User: The target is a Firehammervirus polysaccharide deacetylase.

Target sequence: MSEIIMIHEVNDKVLKAVESLDPDSIITFDDGLYTQFHYRSHFALFKRVIFFVNPSIICESSEKQSKEYIQCYNAHKKAFKGCFENYMTLDQIQQISRENMYNFEIGSHSYNHKYFKDSKSLIKDIQDSLDFFENHNIPIKSFCFPYNQDSRKPHFIQAVKLKFKDLDIFGNNRVPIESKF

Starting nanobody, numbered sequentially along the chain: EVQLVESGGGVVQPGGSLRLSCAASGFTISDYAMYWYRQAAGIERELIAAIRSTGIIAYVDSVKGRFTISRDNSENTMYLQMNSLRAEDTGLYYCARRNNFKDFSQLSDDLHSWGQGTLVTVSS

Backbone model:
Amino acid sequence: MSEIIMIHEVNDKVLKAVESLDPDSIITFDDGLYTQFHYRSHFALFKRVIFFVNPSIICESSEKQSKEYIQCYNAHKKAFKGCFENYMTLDQIQQISRENMYNFEIGSHSYNHKYFKDSKSLIKDIQDSLDFFENHNIPIKSFCFPYNQDSRKPHFIQAVKLKFKDLDIFGNNRVPIESKF
Amino acid sequence: EVQLVESGGGVVQPGGSLRLSCAASGFTISDYAMYWYRQAAGIERELIAAIRSTGIIAYVDSVKGRFTISRDNSENTMYLQMNSLRAEDTGLYYCARRNNFKDFSQLSDDLHSWGQGTLVTVSS
Repeated sequence: MSEIIMIHEVNDKVLKAVESLDPDSIITFDDGLYTQFHYRSHFALFKRVIFFVNPSIICESSEKQSKEYIQCYNAHKKAFKGCFENYMTLDQIQQISRENMYNFEIGSHSYNHKYFKDSKSLIKDIQDSLDFFENHNIPIKSFCFPYNQDSRKPHFIQAVKLKFKDLDIFGNNRVPIESKF
Repeated sequence: EVQLVESGGGVVQPGGSLRLSCAASGFTISDYAMYWYRQAAGIERELIAAIRSTGIIAYVDSVKGRFTISRDNSENTMYLQMNSLRAEDTGLYYCARRNNFKDFSQLSDDLHSWGQGTLVTVSS
């Protein structure tokens, strides 16, 4: 029985833990952090590897991209202030979307990484993200709730399923990689 | 000091077989994830097979059923048995070991320890 694994930043503890995972596991990454792109070859060859990204927090260019390790929380604080240096560029996201031989795919983490007050605002934000990815020829088959918001608002799951019938839905149904340390 | 030495490359006809070896020194091969990569002219290296420290094995789809990764812990050597070779398998084959990094350092471009590579040419 495969597990669905949740990962944010990638470090040596994560890379070591991955060695013990069943290859039938589904690997999911949240937020589009650069460490996910940098170390992506270490996650190749799992059943499915999904990089959930938000179009609103994509790094502008490789020249502005930071090569420093950062924890997800601190990267998000910088993103709130308009600094996206710790996130993947669009070119890197597009490269991942073309690496099907490794079972890599891009998924939607909504357009804006927000805690949504109602399902209508969430659905609009998801649609905005799907439009963005379509405009850049990035196929999307899945959506993941920012902040695992489905844990506190489970009625959002049904609303998303009704509107987006062909999307696989992820969120609180995942096991944090930290539990494997 | 970590060293990886590949051998067993050569020229072979389509449908033929080769066995690559990766002799390791300076570390115990069974303690680390070990990889085979290949590089065709003009392209970046691609991962094709992995054997994890736990013994879990995985392959990219393009080589499944044709290639077999294994290791001999007593000889500290990793192998790649390549059968049913195709022209697209031509390239320079590298073995690699995952490097450990400190959590608080700048990300390293040196993600693996690499051998020098062994050339495989599948010519028709």

Expert: Every structure and binding outcome here is predicted, and none comes from a measurement.

User: For round one, what's the verdict on p.Ala33Ile/p.Gln106Asp?

Expert: Unfavourable, with weaker predicted binding. In the starting binder, Ala33 in CDR1 rests against target Glu19, while Gln106 in CDR3 has no stable partner. The variant cannot be placed reliably, and neither substitution can be blamed alone. The start remains the working design.

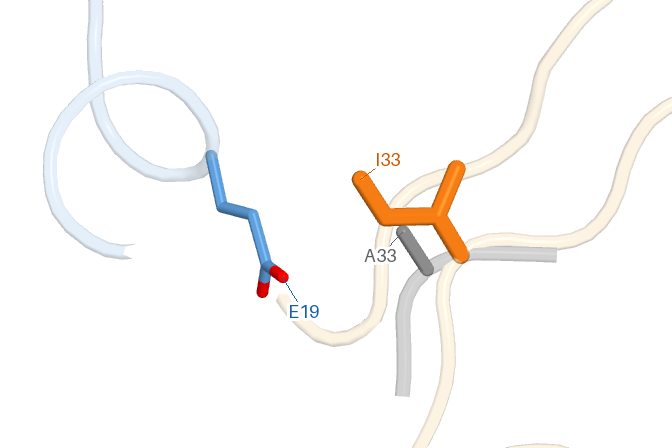
Binder p.Ala33Ile beside target Glu19, with the old side chain gray, the new one orange and the target blue. Throughout, dashed lines are the polar contacts of just the one model drawn; the text follows the consensus of the predictions, so the two can differ.

User: Does p.Asp103Leu outperform the working design?

Expert: No, predicted performance is on par. Neither the acidic nor the hydrophobic side chain engages the target steadily from this CDR3 position, and Asp103 stays.

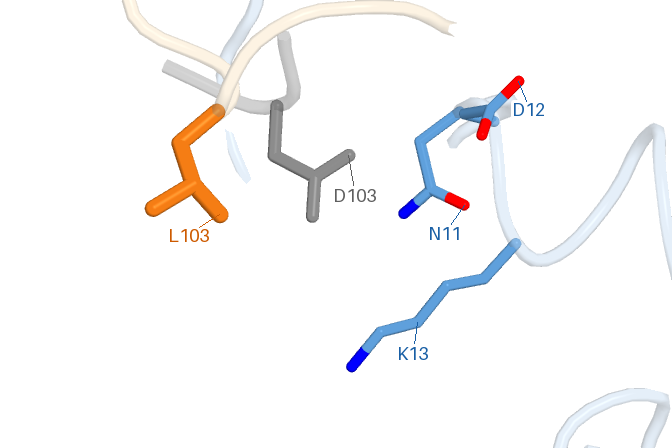
p.Asp103Leu with target Asn11, Asp12 and Lys13.

User: Does p.Ser108Asp make the binder stickier?

Expert: No, about equally sticky in the model, so Ser108 stays. Both residues make a backbone hydrogen bond from CDR3 to target His38, which may explain the tolerance.

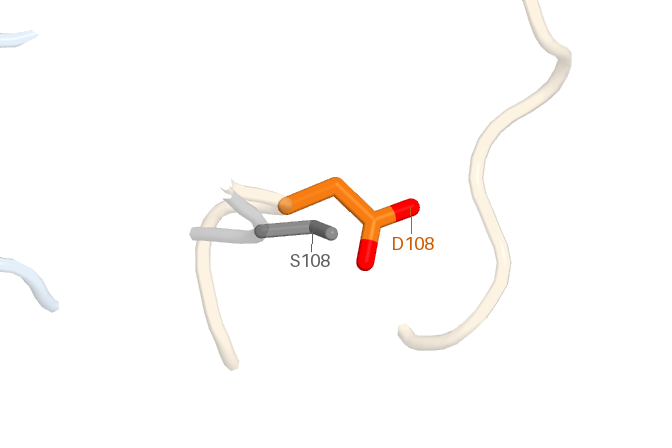
p.Ser108Asp, with no target residue near enough to draw.

User: Report the expected outcome of p.Ala58Phe.

Expert: Binding is likely impaired, so the substitution is dropped. Ala58 in CDR2 sits against target Leu45. A phenyl ring may be too bulky there, though the variant has no dependable pose to confirm it.

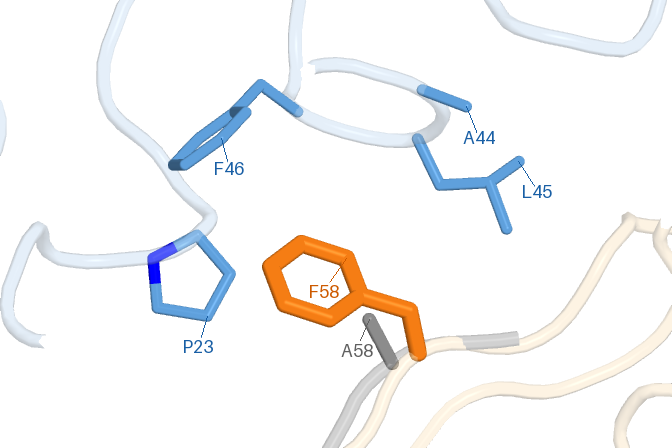
p.Ala58Phe with target Pro23, Ala44, Leu45 and Phe46.

User: Is p.Ile56Asn an upgrade?

Expert: No, a predicted sidegrade, and it isn't kept. Ile56 in CDR2 touches target Ser20 and Pro23, whereas asparagine retains only Pro23. Possibly in compensation, binder Thr54 picks up Ser20 and binder Arg52 hydrogen-bonds to the backbone of target Ala44.

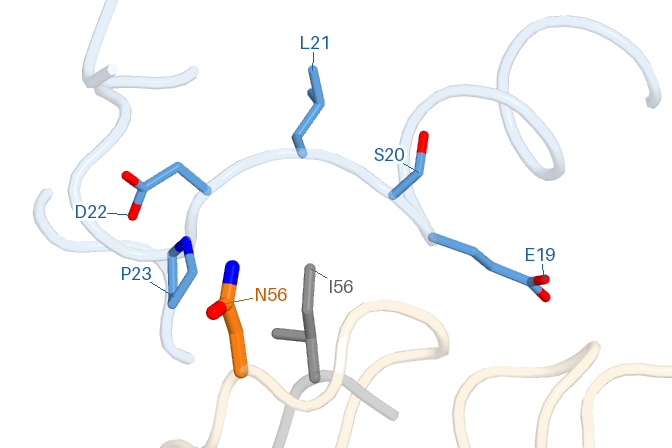
p.Ile56Asn with target Glu19 through Pro23.

User: What's the verdict on p.Tyr59Trp/p.Lys102Asn?

Expert: Unfavourable: modelled binding weakens, so both are dropped. Tyr59 in CDR2 only grazes target Leu45, as Lys102 in CDR3 does target Asp12. The variant's placement is uncertain, and such faint contacts don't explain the loss.

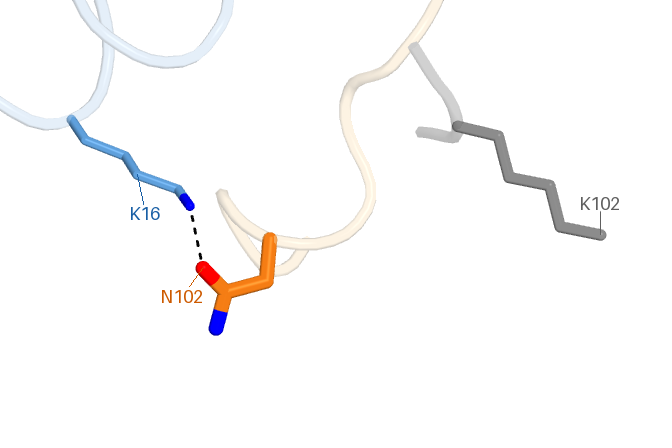
p.Lys102Asn with target Lys16, the old binder overlaid on the new pose.

User: Is it correct that p.Leu111Trp outperforms the working design?

Expert: No, they are computed to be on par. Leu111 in CDR3 lies against target Tyr39 and His42. The larger tryptophan also reaches target Leu15, without evident benefit, so leucine stays.

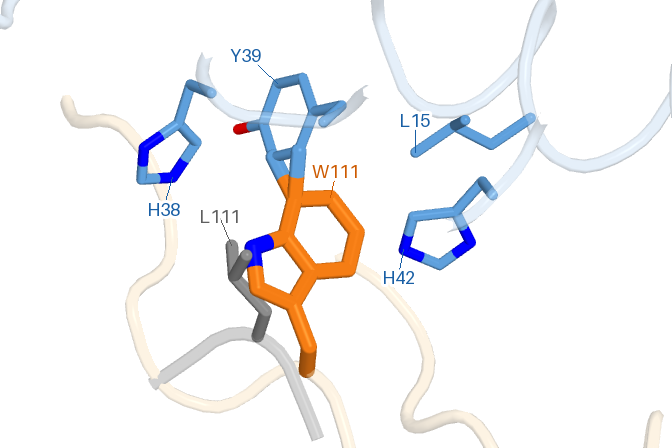
p.Leu111Trp with target Leu15, His38, Tyr39 and His42.

User: Does p.Ala33His make it stickier?

Expert: No, it is predicted to be less sticky. Alanine fits against target Glu19, while the histidine variant finds no trustworthy pose. Together with round one, this suggests there is little room here, and Ala33 stays.

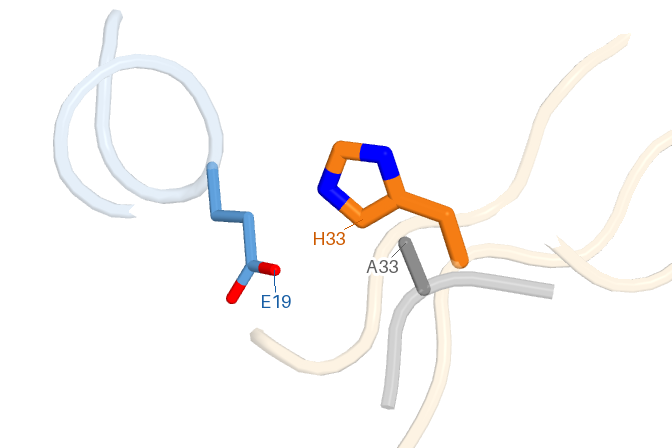
p.Ala33His with target Glu19.

User: Report the expected outcome of p.Leu107Ser.

Expert: Likely comparable, and it isn't adopted. Leu107 in CDR3 nestles among target Tyr34, Thr35, His38, Tyr39 and Lys67 through Tyr69, whereas serine merely brushes His38. Binder Arg98 loses target Asp12 and Leu15, and binder Ser108 loses its hydrogen bond. New contacts may offset this: binder Phe104 meets target His38 and Tyr39, and binder Ser53 makes a backbone hydrogen bond to target Glu19.

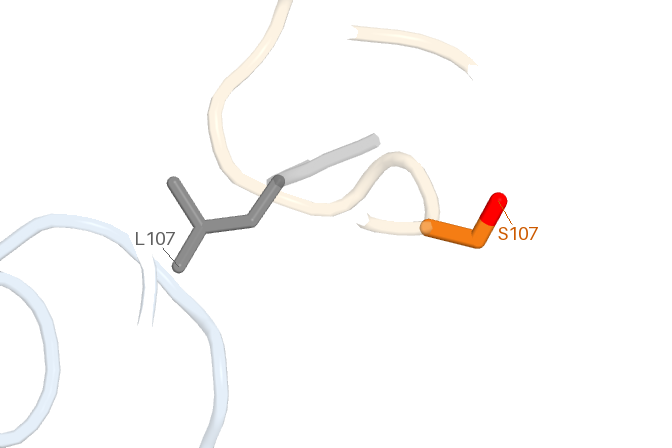
p.Leu107Ser, the old binder overlaid on the new pose, with no target residue near enough to draw.

User: Is p.Arg52Ile an upgrade?

Expert: No, a large predicted downgrade, so it is discarded. Arg52 in CDR2 lies against target Glu19, and the variant cannot be docked with confidence. A shorter side chain that branches near the backbone may fit this spot poorly.

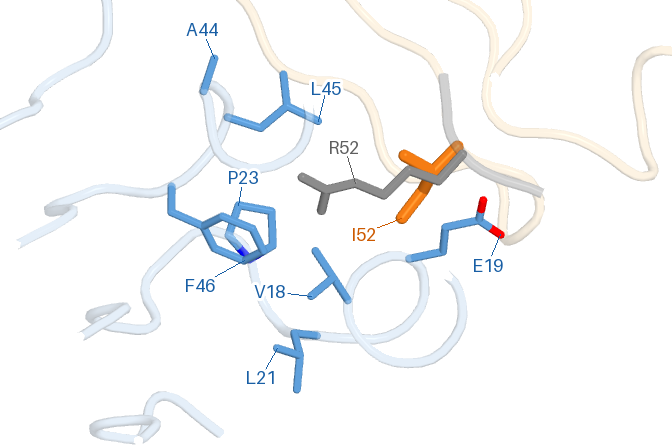
p.Arg52Ile with target residues including Glu19, Ala44 and Phe46.

User: What's the verdict on p.His112Gly?

Expert: Neutral. Predicted binding is essentially unchanged, so His112 stays. This CDR3 residue skims target Ser41 and His42, so glycine probably has little to lose. Elsewhere, binder Ser53 gains a backbone hydrogen bond to target Glu19, while binder Arg98 and Leu111 shed some contacts.

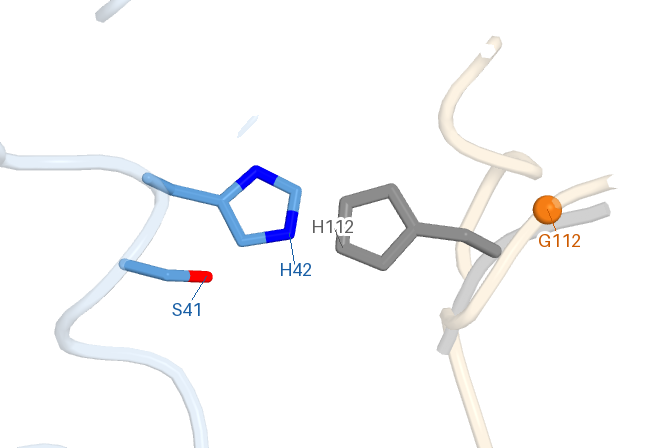
p.His112Gly with target Ser41 and His42.

User: Does p.Phe104Leu/p.Leu111Ile outperform the working design?

Expert: Yes, it is predicted to, and it becomes the working design. In CDR3, Phe104 has no steady partner, but Leu104 reaches target Asn11 and Asp12. Ile111 gives up leucine's contacts with target Tyr39 and His42. Binder Asp110 gains hydrogen bonds to target Ser41 and His42, while binder Arg98 loses target Asp12 and Leu15. The loop seems to resettle, and neither substitution can take sole credit.

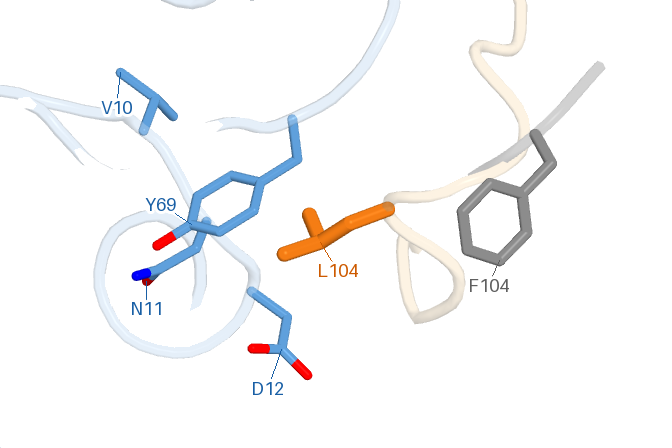
p.Phe104Leu with target Val10, Asn11, Asp12 and Tyr69, the old binder overlaid on the new pose.

User: Does p.Arg52Tyr make it stickier?

Expert: Yes, far stickier by prediction, and it is carried forward. Arg52 touches target Glu19 and Phe46, while tyrosine keeps just Glu19. Binder Ala33 and Thr54 now meet target Glu19 and Ser20 respectively, and binder Arg98 regains its salt bridge to target Asp12. Binder Asp110 loses its hydrogen bonds, and Leu104 leaves target Asn11. The flat ring may seat the binder against the Glu19 helix better than flexible arginine or branched isoleucine does.

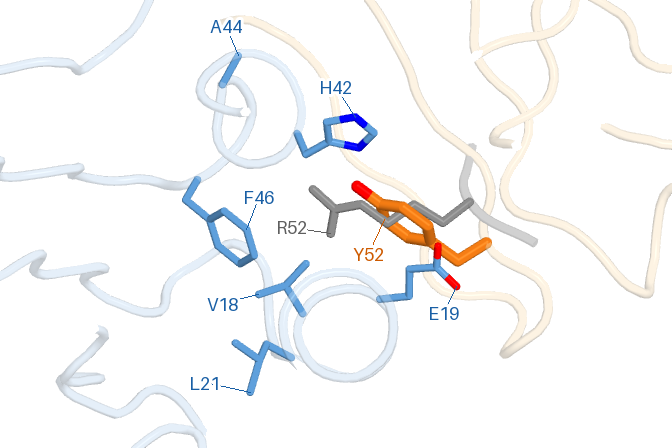
p.Arg52Tyr with target residues including Glu19, His42 and Phe46.

User: Report the expected outcome of p.His112Leu.

Expert: Likely improved, so it joins the working design. Histidine hardly reaches target His42, whereas leucine settles against it, plausibly giving that ring a better nonpolar partner. Binder Leu107 loses touch with target Glu68.

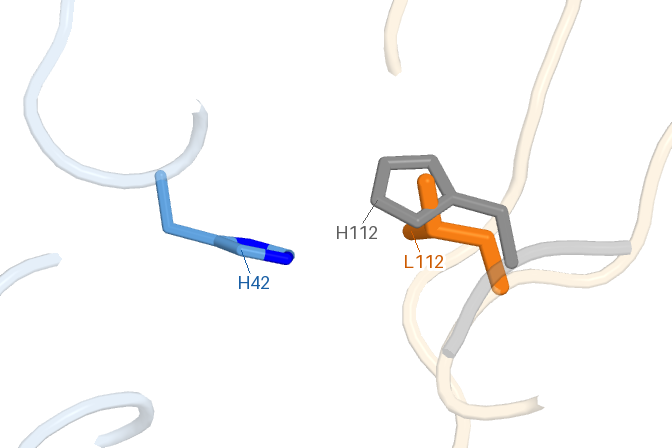
p.His112Leu with target His42.

User: Is p.Gln106Tyr an upgrade?

Expert: No, more of a sidegrade in the model, so Gln106 stays. Glutamine grazes the target loop from Lys67 to Tyr69, and tyrosine finds no lasting contact. Binder Thr54 gains a hydrogen bond to the backbone of target Glu19 and binder Leu104 meets target Asp12, without net benefit.

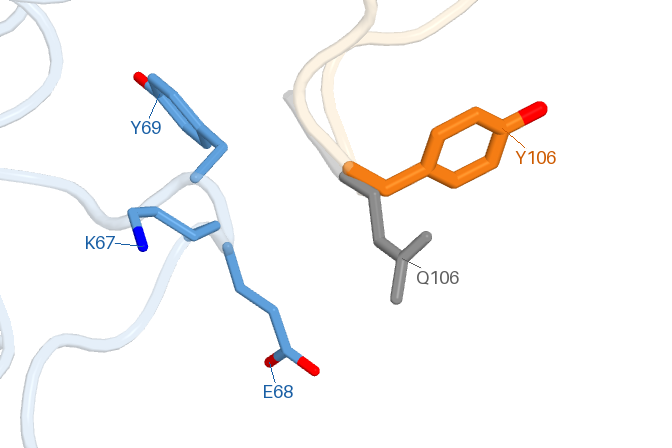
p.Gln106Tyr with target Lys67, Glu68 and Tyr69.

User: What's the verdict on p.Tyr52Lys/p.Ser108Ile?

Expert: Unfavourable, with much weaker predicted binding, so neither is kept. Lys52 still touches target Glu19, and Ile108 keeps the backbone hydrogen bond to target His38 and adds one to Tyr39. However, the binder's framework residues Val60 and Asp61 lose target Tyr102 and Asn103 respectively. Removing the ring at 52 is a plausible cause, but this round doesn't isolate it.

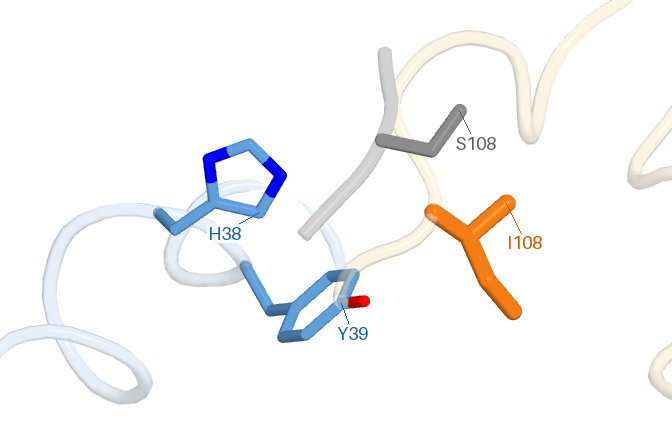
p.Ser108Ile with target His38 and Tyr39.

User: Does p.Leu107Asp outperform the working design?

Expert: No, it is predicted to underperform by a wide margin, and Leu107 stays. Aspartate loses leucine's whole tyrosine-lined pocket, along with a backbone hydrogen bond to target Lys67, and binder Leu104 leaves target Tyr69. Since serine is tolerated, albeit in an earlier working design, the cost of burying a charge may matter more than the lost bulk.

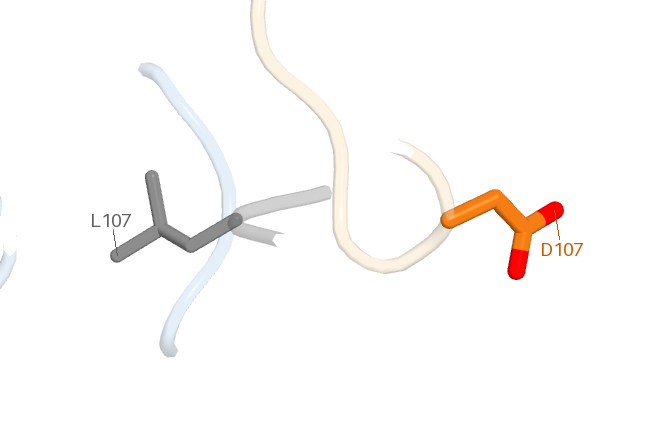
p.Leu107Asp, the old binder overlaid on the new pose, with no target residue near enough to draw.

User: Which design ranks highest overall?

Expert: The one carrying p.Arg52Tyr/p.Phe104Leu/p.Leu111Ile/p.His112Leu. Its predicted binding is far better than the start's, and its interface is modelled with confidence.

Final sequence: EVQLVESGGGVVQPGGSLRLSCAASGFTISDYAMYWYRQAAGIERELIAAIYSTGIIAYVDSVKGRFTISRDNSENTMYLQMNSLRAEDTGLYYCARRNNFKDLSQLSDDILSWGQGTLVTVSS

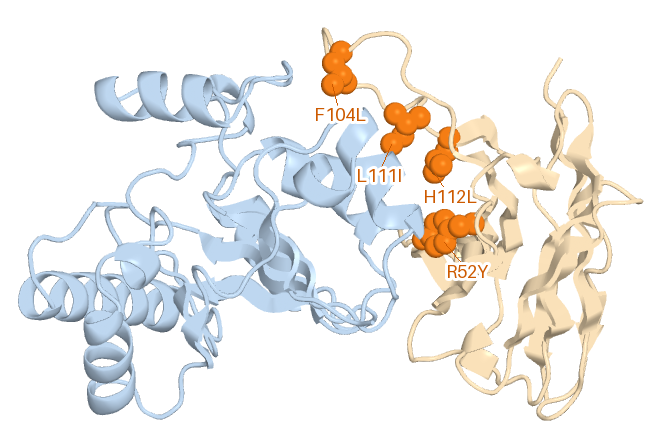
The final complex, with the target pale blue, the binder pale orange and side chains differing from the start as orange spheres.

User: What does this target want from a binder?

Expert: Around target Glu19, the predictions favour an aromatic tyrosine at binder position 52 and a small alanine at 33, with binder Arg98 forming salt bridges to target Asp12 and Glu19. They favour another alanine at 58, against target Pro23 and Leu45. The binder's framework contributes too, with Leu47, Val60 and Asp61 holding the target loop at Tyr102 and Asn103.

In CDR3, they favour nonpolar side chains: Leu107 in the pocket lined by target Tyr34, Tyr39 and Tyr69, and Leu112 on target His42. Binder Leu104 and Ile111 are supported only as a pair. In the final model, the former touches target Asn11 and Tyr69, and the latter Tyr39 and His42.

The predictions argue against bulk at 33 or 58, aspartate at 107, and isoleucine or possibly lysine at 52. Extra contact alone, as with tryptophan at 111, need not improve predicted binding.